# Fitting a nanobody to a polyketide cyclase

A proline stands out in one loop of this target, a polyketide cyclase from Mycobacteriales. Its rigid ring offers a small nonpolar surface, within a site made mostly of loops rich in leucine, isoleucine and phenylalanine.

The target sequence: MAFDLEPFDESYFDSAPMTYVIDVNIPVTPEKAWAEFTRQNTLDWCRALKSVRYTSPEPYAVGTTRSVALAPGFITMDERFFLWDEDSSTSTYKHAFHGVRASIPGLKKFGEYTEVSPTDSGSRLVWKFAMELGGVGLPSFLSGPISSGAFGTVKNDTVRYFTQR

The starting nanobody: QVQLVQSGGGLVQAGGSLRLSCAASVRNAIILGMGWYRQAPGKQRELVADIFWVGVTRYADSGKGRFTISRDNAKNTVYLQMNRLKPEDTAVYYCHAFLISPFFGEAWGQGTQVTVSS

Predicted structure:
């Protein structure tokens, strides 16, 4: 069973009720990192994801669609990119999507922003997550803090992947 | 980080009732829903019932009208009341949680055998 999600724009990553940010340096060029984020079956280094598949044709741009299954794969989401900016003159690449449909009752909005940019020794990866749950007031004790430890798996898997070649 | 501990289950005669319980121990996660799946020998694991924090419930057709899912949010516990049990309800029943930590994920309980004798 799938449920519609509400669209949003880039400003939502500053206003969303639940946000998480990965901000790390990785020892690969922005172009290499971007190639990994934009290939078919991308994010296969994240143990939390079963599959990620772009569902619209190349070249990818605003309007690109993608389908995701979580591991273990009972949870699905369809995604639409509303930002896609490839600036080779500054070696800065970014995209953002909102969910369109998901198999998650009560989810209202979900999206991610990804940016790679150059550093002296590789790239800076900024990867933001934003979400909103529907209904009246999520009890605060059920929404306990999501600390840097809770980000650890996705962050650590990503740093490991880019460090290992 | 979620741990699911199940209780209940066992052997019952056809037409009888059982109540399953599943308590969640939660750290650095948000539980969006909890429920029950079952797996009979030689079959795939299938949804029985679940309940989400927004009050949405789902029931598989096989148990609709006989099974009732409920929750106690204060205890982070869900219950499955199973009435008018049939031999075809015989299976291992697994508690399931759907959660955010910080990405979407799932957790599973240890499983409990339900056996319905004719």
């Amino acid at each position: 069973m799938a449920f519609d999600l509400e669209p949003f724009d880039e400003s939502y990553f500053d206003s969303a009720p639940m946000t998480y940010v990965i901000d790390v340096n990785i020892p690969v060029t922005p172009e290499k990192a971007w190639a990994e984020f934009t290939r078919q079956n991308t994010l296969d280094w994240c143990r939390a994801l079963k599959s990620v598949r772009y569902t619209s044709p190349e070249p990818y741009a605003v309007g690109t669609t993608r389908s995701v299954a979580l591991a273990p794969g009972f949870i699905t989401m369809d995604e639409r990119f509303f930002l896609w900016d490839e600036d080779s003159s500054t070696s800065t690449y970014k995209h953002a999507f909102h969910g369109v449909r998901a198999s998650i009752p009560g989810l209202k909005k979900f999206g991610e922003y990804t940016e790679v940019s150059p550093t002296d020794s590789g790239s800076r990866l900024v990867w933001k997550f934003a979400m909103e749950l529907g209904g009246v007031g999520l009890p605060s004790f059920l929404s306990g803090p999501i600390s840097s430890g809770a980000f650890g798996t996705v962050k650590n898997d990503t740093v490991r992947y880019f460090t290992q070649r | 980080q979620v741990q699911l501990v199940q209780s209940g289950g066992g052997l019952v005669q056809a037409g009888g009732s059982l109540r399953l319980s599943c308590a969640a121990s939660v750290r650095n996660a948000i539980i969006l829903g909890m429920g029950w799946y079952r797996q009979a020998p030689g079959k795939q694991r299938e949804l029985v019932a679940d309940i989400f924090w927004v009050g949405v419930t789902r029931y598989a057709d096989s148990g609709k009208g006989r099974f009732t899912i409920s929750r106690d949010n204060a205890k982070n516990t869900v219950y499955l009341q199973m009435n008018r049990l049939k031999p075809e309800d015989t299976a291992v029943y697994y508690c399931h949680a759907f959660l955010i930590s910080p990405f979407f994920g799932e957790a599973w309980g240890q499983g409990t055998q339900v056996t319905v004798s004719s």

Numbering runs sequentially along each chain, without an antibody scheme. The proline is target P105, and it meets CDR2, the second of the nanobody's three binding loops. Each design alters the current lead, the best nanobody so far, beginning with the starting sequence. All structures and effects here are predicted by computer, and none has been checked in the lab.

## 1. W53H

Binder W53, in CDR2, rests against target L133, G135 and G137. What happens with histidine's smaller ring?

Result: Predicted binding is about the same, and the lead stays. The variant cannot be placed reliably, so its contacts offer no explanation.

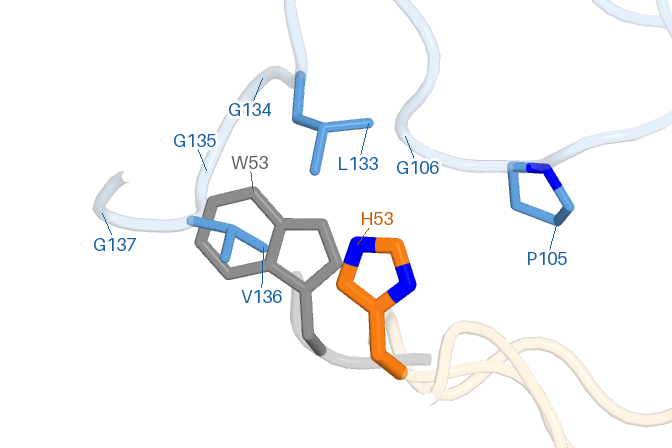
W53H near target P105, L133 and G135, with the old side chain gray, the new one orange and target residues blue. These views use one predicted model apiece and draw its polar contacts as dashes; the text follows the consensus of the predictions, so the two can differ.

## 2. F52L

Next door, binder F52 lies against target P105. How does leucine, nonpolar but not aromatic, compare?

Result: Predicted binding is weaker. The pose is uncertain, but aromatic faces often pair well with proline rings, and leucine may lose that fit.

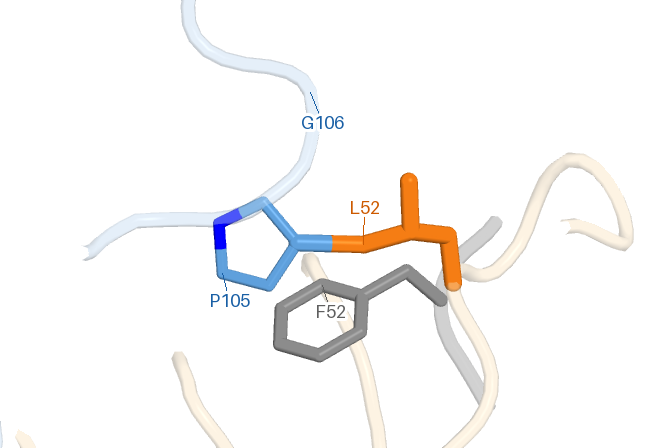
F52L beside target P105 and G106.

## 3. F52A

What if the same phenylalanine on target P105 shrinks to alanine?

Result: The change is predicted to diminish binding. No dependable pose emerges, though a lone methyl group plausibly covers too little of the proline.

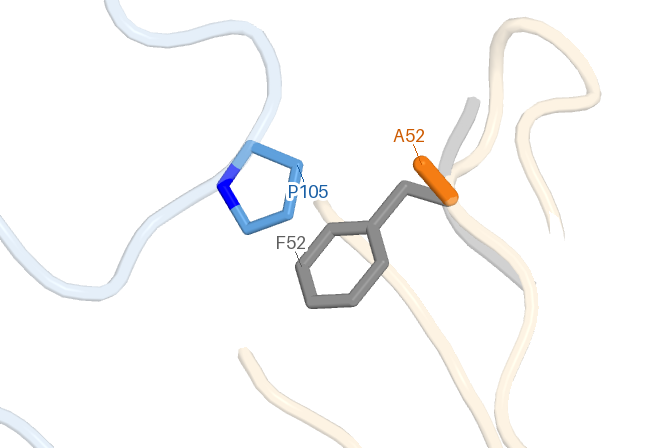
F52A beside target P105, with the variant laid onto the earlier design's pose.

## 4. V56L

Binder V56, also in CDR2, touches target P105 too. What does the longer leucine do?

Result: Predicted affinity decreases, so valine stays. Its compact, branched shape may suit the space better, but the variant's placement is too uncertain to tell.

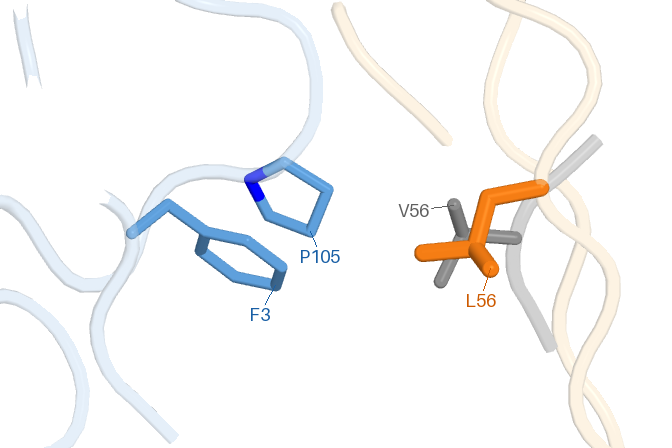
V56L with target F3 and P105.

## 5. S101A

In CDR3, binder S101 only grazes target A150. Does removing its hydroxyl matter?

Result: Predicted binding is essentially unchanged, and serine is retained. Alanine brushes A150 just as lightly, suggesting that the hydroxyl adds little. Elsewhere, binder I30 trades target M18 for L138 and I146.

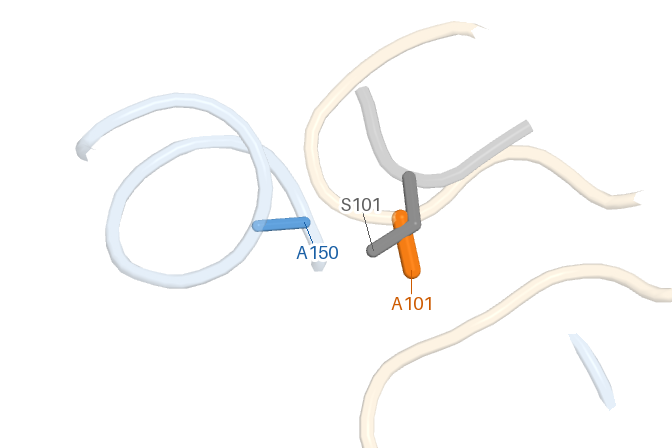
S101A next to target A150.

## 6. V54I

Binder V54, in CDR2, sits against target P105 and G106. What comes of isoleucine's extra carbon?

Result: Predicted affinity holds about level, and the change is not kept. Isoleucine meets the same residues, so the extra carbon apparently finds little to do. Binder Y37 gains target P72, while binder P102 loses target A150.

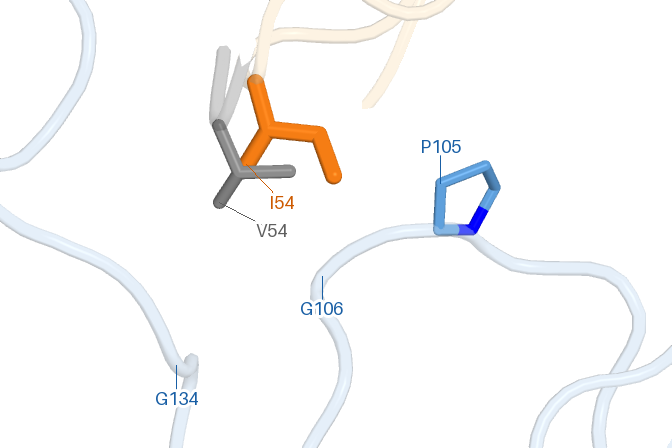
V54I with target P105, G106 and G134.

## 7. F104M

Binder F104, in CDR3, nestles among target L70, M77, I104, L107 and F110. How does flexible methionine fare in this greasy pocket?

Result: Predicted binding is weaker. The new contacts cannot be trusted, but a broad, rigid ring probably fills the pocket better than a thin chain.

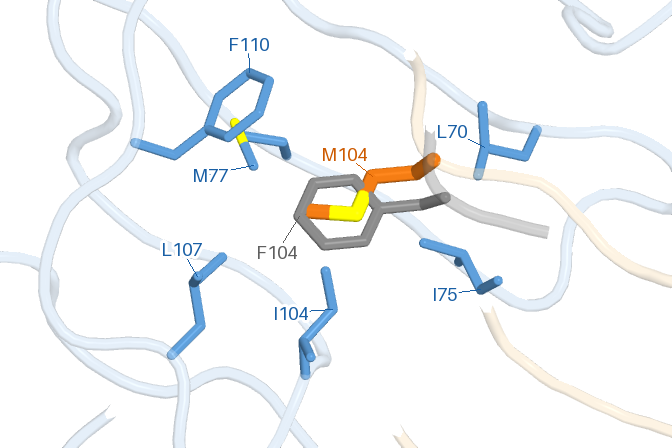
F104M among target L70, M77, I104, L107 and F110.

## 8. F52V

Back in CDR2, what if short, branched valine replaces binder F52 against target P105?

Result: Predicted affinity decreases, again without a reliable pose. Leucine, alanine and valine all fall short, suggesting that this position needs a broad ring as well as nonpolar character.

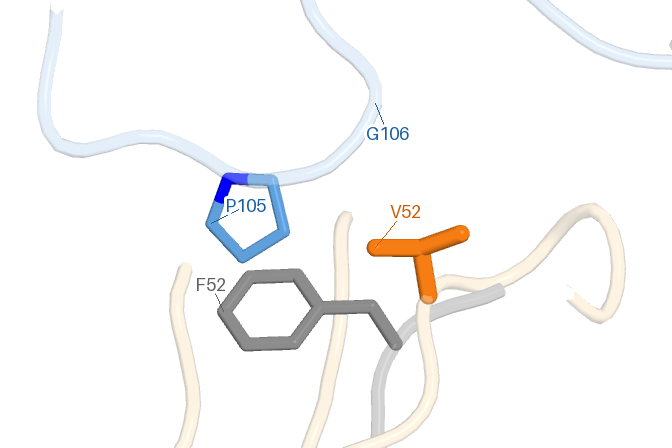
V at position 52 in F52V, near target P105 and G106.

## 9. E106S

Binder E106, in CDR3, skims target P72 and F74. What follows from swapping its negative charge for small, neutral serine?

Result: The change is predicted to boost binding, and this design becomes the current lead. Serine only brushes target A71 and P72. In the CDR1 region, however, binder V26 meets target S143, and binder N28 and A29 form backbone-to-backbone hydrogen bonds with target P145 and G144, respectively. The benefit may therefore be indirect, arising from how the nanobody settles.

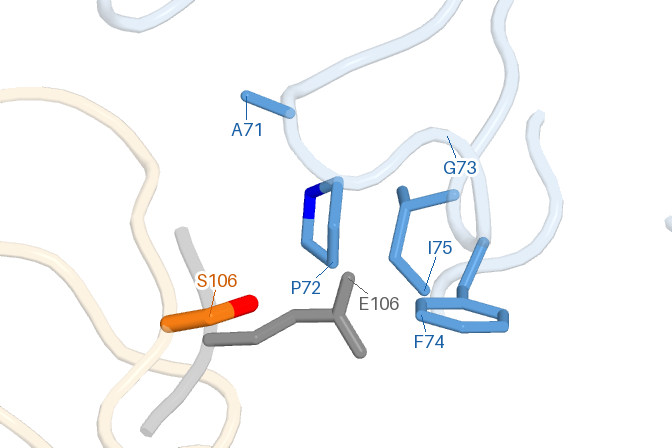
E106S beside target A71, P72 and F74.

## 10. F98H

In the current lead, F98 of CDR3 contacts target L70, I75 and I104. How does a more polar ring compare?

Result: Predicted binding is weaker, and phenylalanine stays. Histidine retains only I75, and probably suits this oily patch less well. Binder I30 gains target L142, but binder V26 loses target L142 and S143, and binder N28 loses its hydrogen bond.

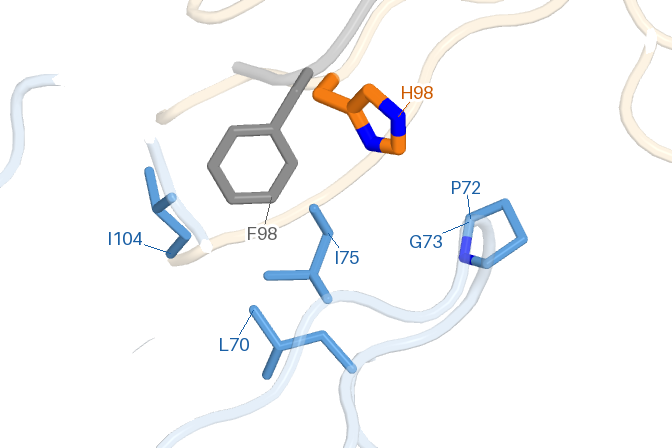
F98H with target L70, I75 and I104.

## 11. F52W

Binder F52 still leans on target P105. What does tryptophan's double ring do there?

Result: Predicted affinity increases, and F52W joins E106S in the current lead. Tryptophan keeps P105 and also reaches target I75, although binder I30, W53 and F104 lose target L138, L142 and L107, respectively. A preference for a large aromatic surface would explain both this gain and the losses with smaller residues.

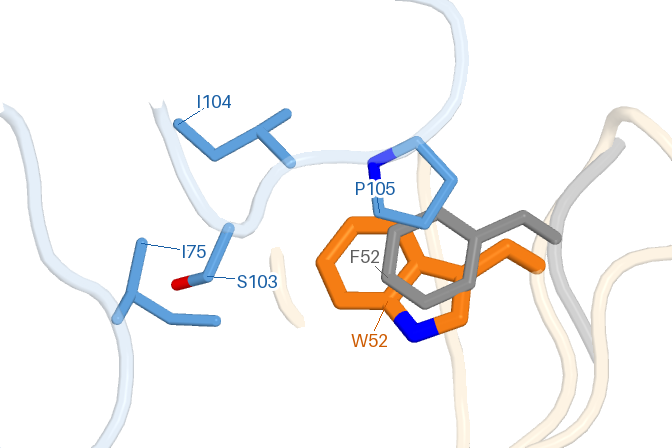
F52W with target I75, I104 and P105.

## 12. A29V

Binder A29, in CDR1, has no lasting contact with the target in the current lead. Does a bulkier valine make a difference?

Result: Predicted binding hardly moves, so alanine remains. Valine just reaches target F141, L142 and S143, probably too loosely to matter.

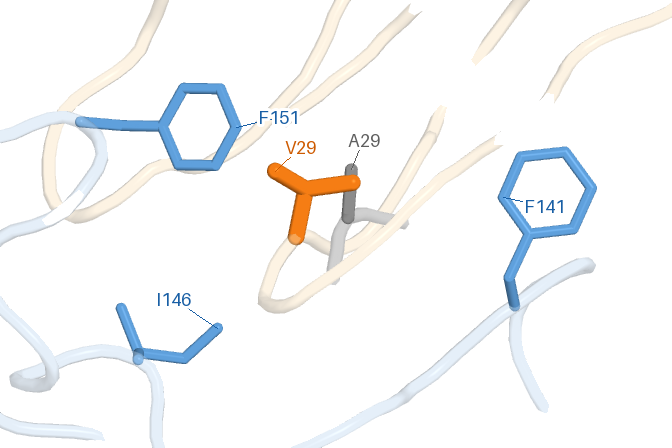
A29V with target F141, I146 and F151.

## 13. P102G

Binder P102, in CDR3, now rests on target Y20. What happens when rigid proline gives way to flexible glycine?

Result: Predicted binding is stronger, and the change is carried forward. Glycine makes only glancing contact with target Y20, M131 and F151, so packing does not explain the gain. A freer backbone may help neighboring binder F103 and F104 settle.

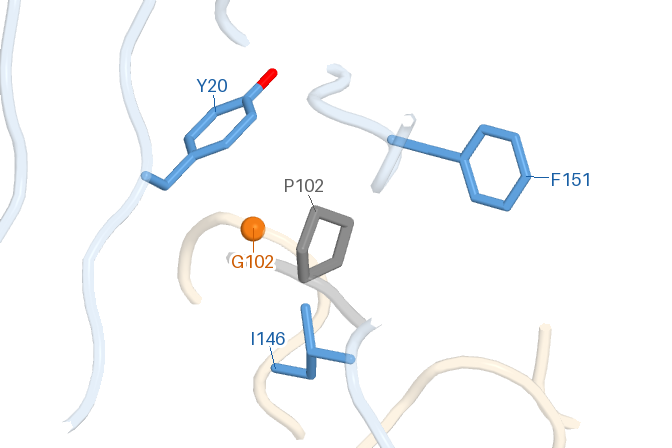
P102G near target Y20, I146 and F151.

## 14. G33L/V54T/S106E

Binder G33, in CDR1, has no stable target contact, V54 touches target P105 and G106, and binder S106 now hydrogen-bonds to the backbone of target A71. What comes of adding a leucine, introducing a polar threonine and restoring the glutamate together?

Result: The combination is predicted to boost binding and becomes the current lead. Binder L33 reaches target F74, T54 keeps target P105, and E106 lies against target A71 and P72. Binder W52 also gains target I104, while target P72 gains binder F98 and loses binder W108. Covering F74 plausibly helps, but this design alone cannot assign credit to any one change.

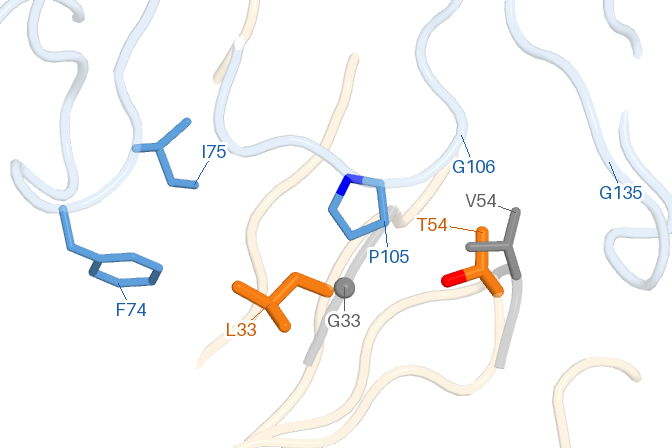
V54T and G33L with target F74, I75, P105 and G106.

## 15. W53Q

Binder W53 now hydrogen-bonds to the backbone of target P105 and lies across target G106, L133, G134, G135 and L138. How does glutamine, a hydrogen-bond donor without a ring, compare?

Result: Predicted affinity decreases sharply. Glutamine holds no lasting contact, and the nanobody shifts position. Since histidine is tolerated in the starting design, a flat aromatic ring may be what these loops need, though the two changes are made in different backgrounds.

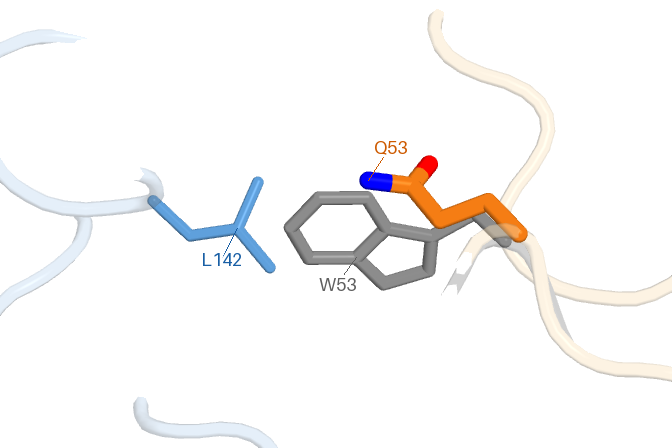
W53Q near target L142, with the old binder laid onto the new pose.

## 16. L33S

Binder L33 sits against target F74. What if it becomes a small, polar serine?

Result: Predicted binding is much weaker. Serine finds no steady partner, and binder W53 loses target G134. Binder Y37 picks up F74, evidently without making up the difference. This single change supports the idea that leucine's nonpolar cover for F74 matters.

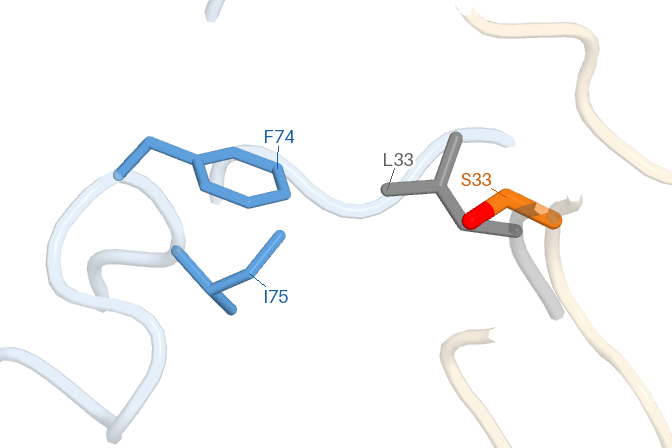
L33S beside target F74 and I75.

## 17. F98L/F103G/E106S

In CDR3, binder F98 contacts target L70, P72, I75 and I104. Binder F103 sits among target A48, L49, L70, F110, F129 and V154, and binder E106 meets target A71 and P72. What happens when all three shrink?

Result: The trio is predicted to diminish binding greatly. Leucine keeps only I75, glycine has no stable contact, and serine merely skims A71 and P72. Binder W53 and F104 also lose target G134 and M131, respectively. Lost aromatic packing is a likely contributor, but the individual effects cannot be separated here.

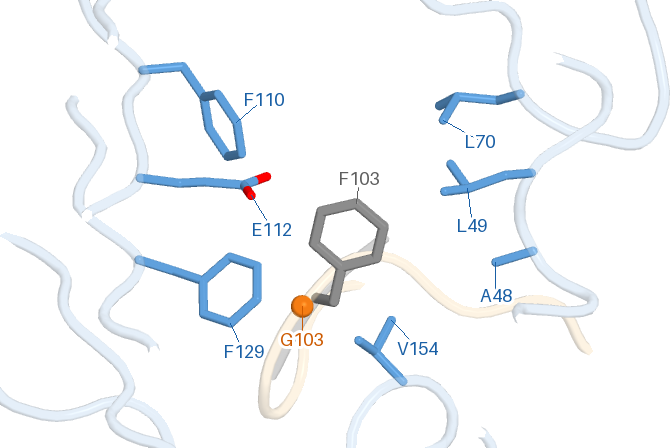
F103G among target A48, L49, L70, F110, F129 and V154.

## 18. E106S

In the current lead, E106 still rests against target A71 and P72. What does serine do on its own in this background?

Result: Predicted binding is far weaker, so glutamate stays. Serine scarcely reaches A71 and P72, binder L33 and R58 both lose target F74, and binder W53 loses target G134. The same change helps in design 9, so its effect depends on the surrounding sequence. Glutamate may now support a seating that lets L33 reach F74. This loss also means that design 17 cannot be blamed simply on its missing rings.

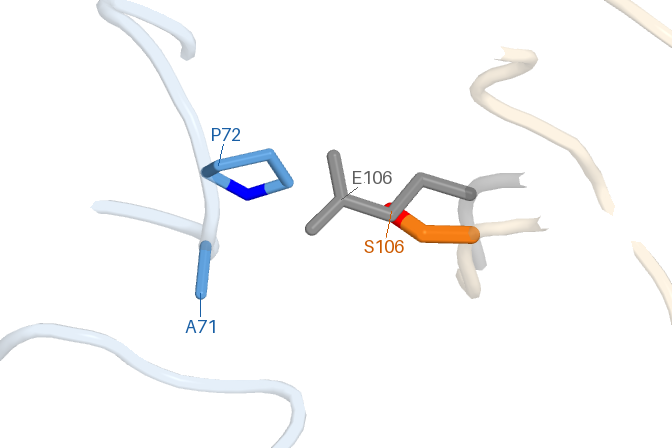
E106S next to target A71 and P72.

## The best design

Design 14 is the overall best, with far stronger predicted binding than the start and a confidently modelled interface. It carries G33L/F52W/V54T/P102G, with position 106 back at its original glutamate.

Its sequence: QVQLVQSGGGLVQAGGSLRLSCAASVRNAIILLMGWYRQAPGKQRELVADIWWTGVTRYADSGKGRFTISRDNAKNTVYLQMNRLKPEDTAVYYCHAFLISGFFGEAWGQGTQVTVSS

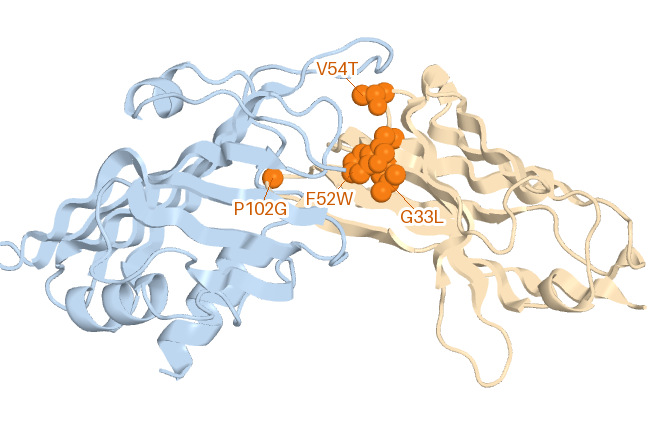
The whole final complex, with the target pale blue, the binder pale orange and side chains that differ from the start as orange spheres.

## What this target wants

The predictions favor broad aromatic side chains against this target's nonpolar loops. In CDR2, that means tryptophan at 52 over target I75, I104 and P105, and a ring at 53, where tryptophan spans target L133 to G135 and hydrogen-bonds to the P105 backbone. Valine is preferred to leucine at binder 56, while 54 appears more tolerant.

In CDR3, phenylalanines at 98, 103 and 104 fill the hydrophobic surface around target L70, I104 and F110. Single changes support binder F98 and F104, whereas the case for F103 rests mainly on its contacts. Glycine is favored over proline at 102. In CDR1, the predictions favor leucine at 33 against target F74, accompanied by glutamate at binder 106.

They argue against smaller, nonaromatic residues at binder 52, glutamine at 53, serine at 33, histidine at 98 and methionine at 104. Serine at 106 is favored in the starting sequence but strongly disfavored in the best design, so a change is worth rechecking once the interface around it has moved.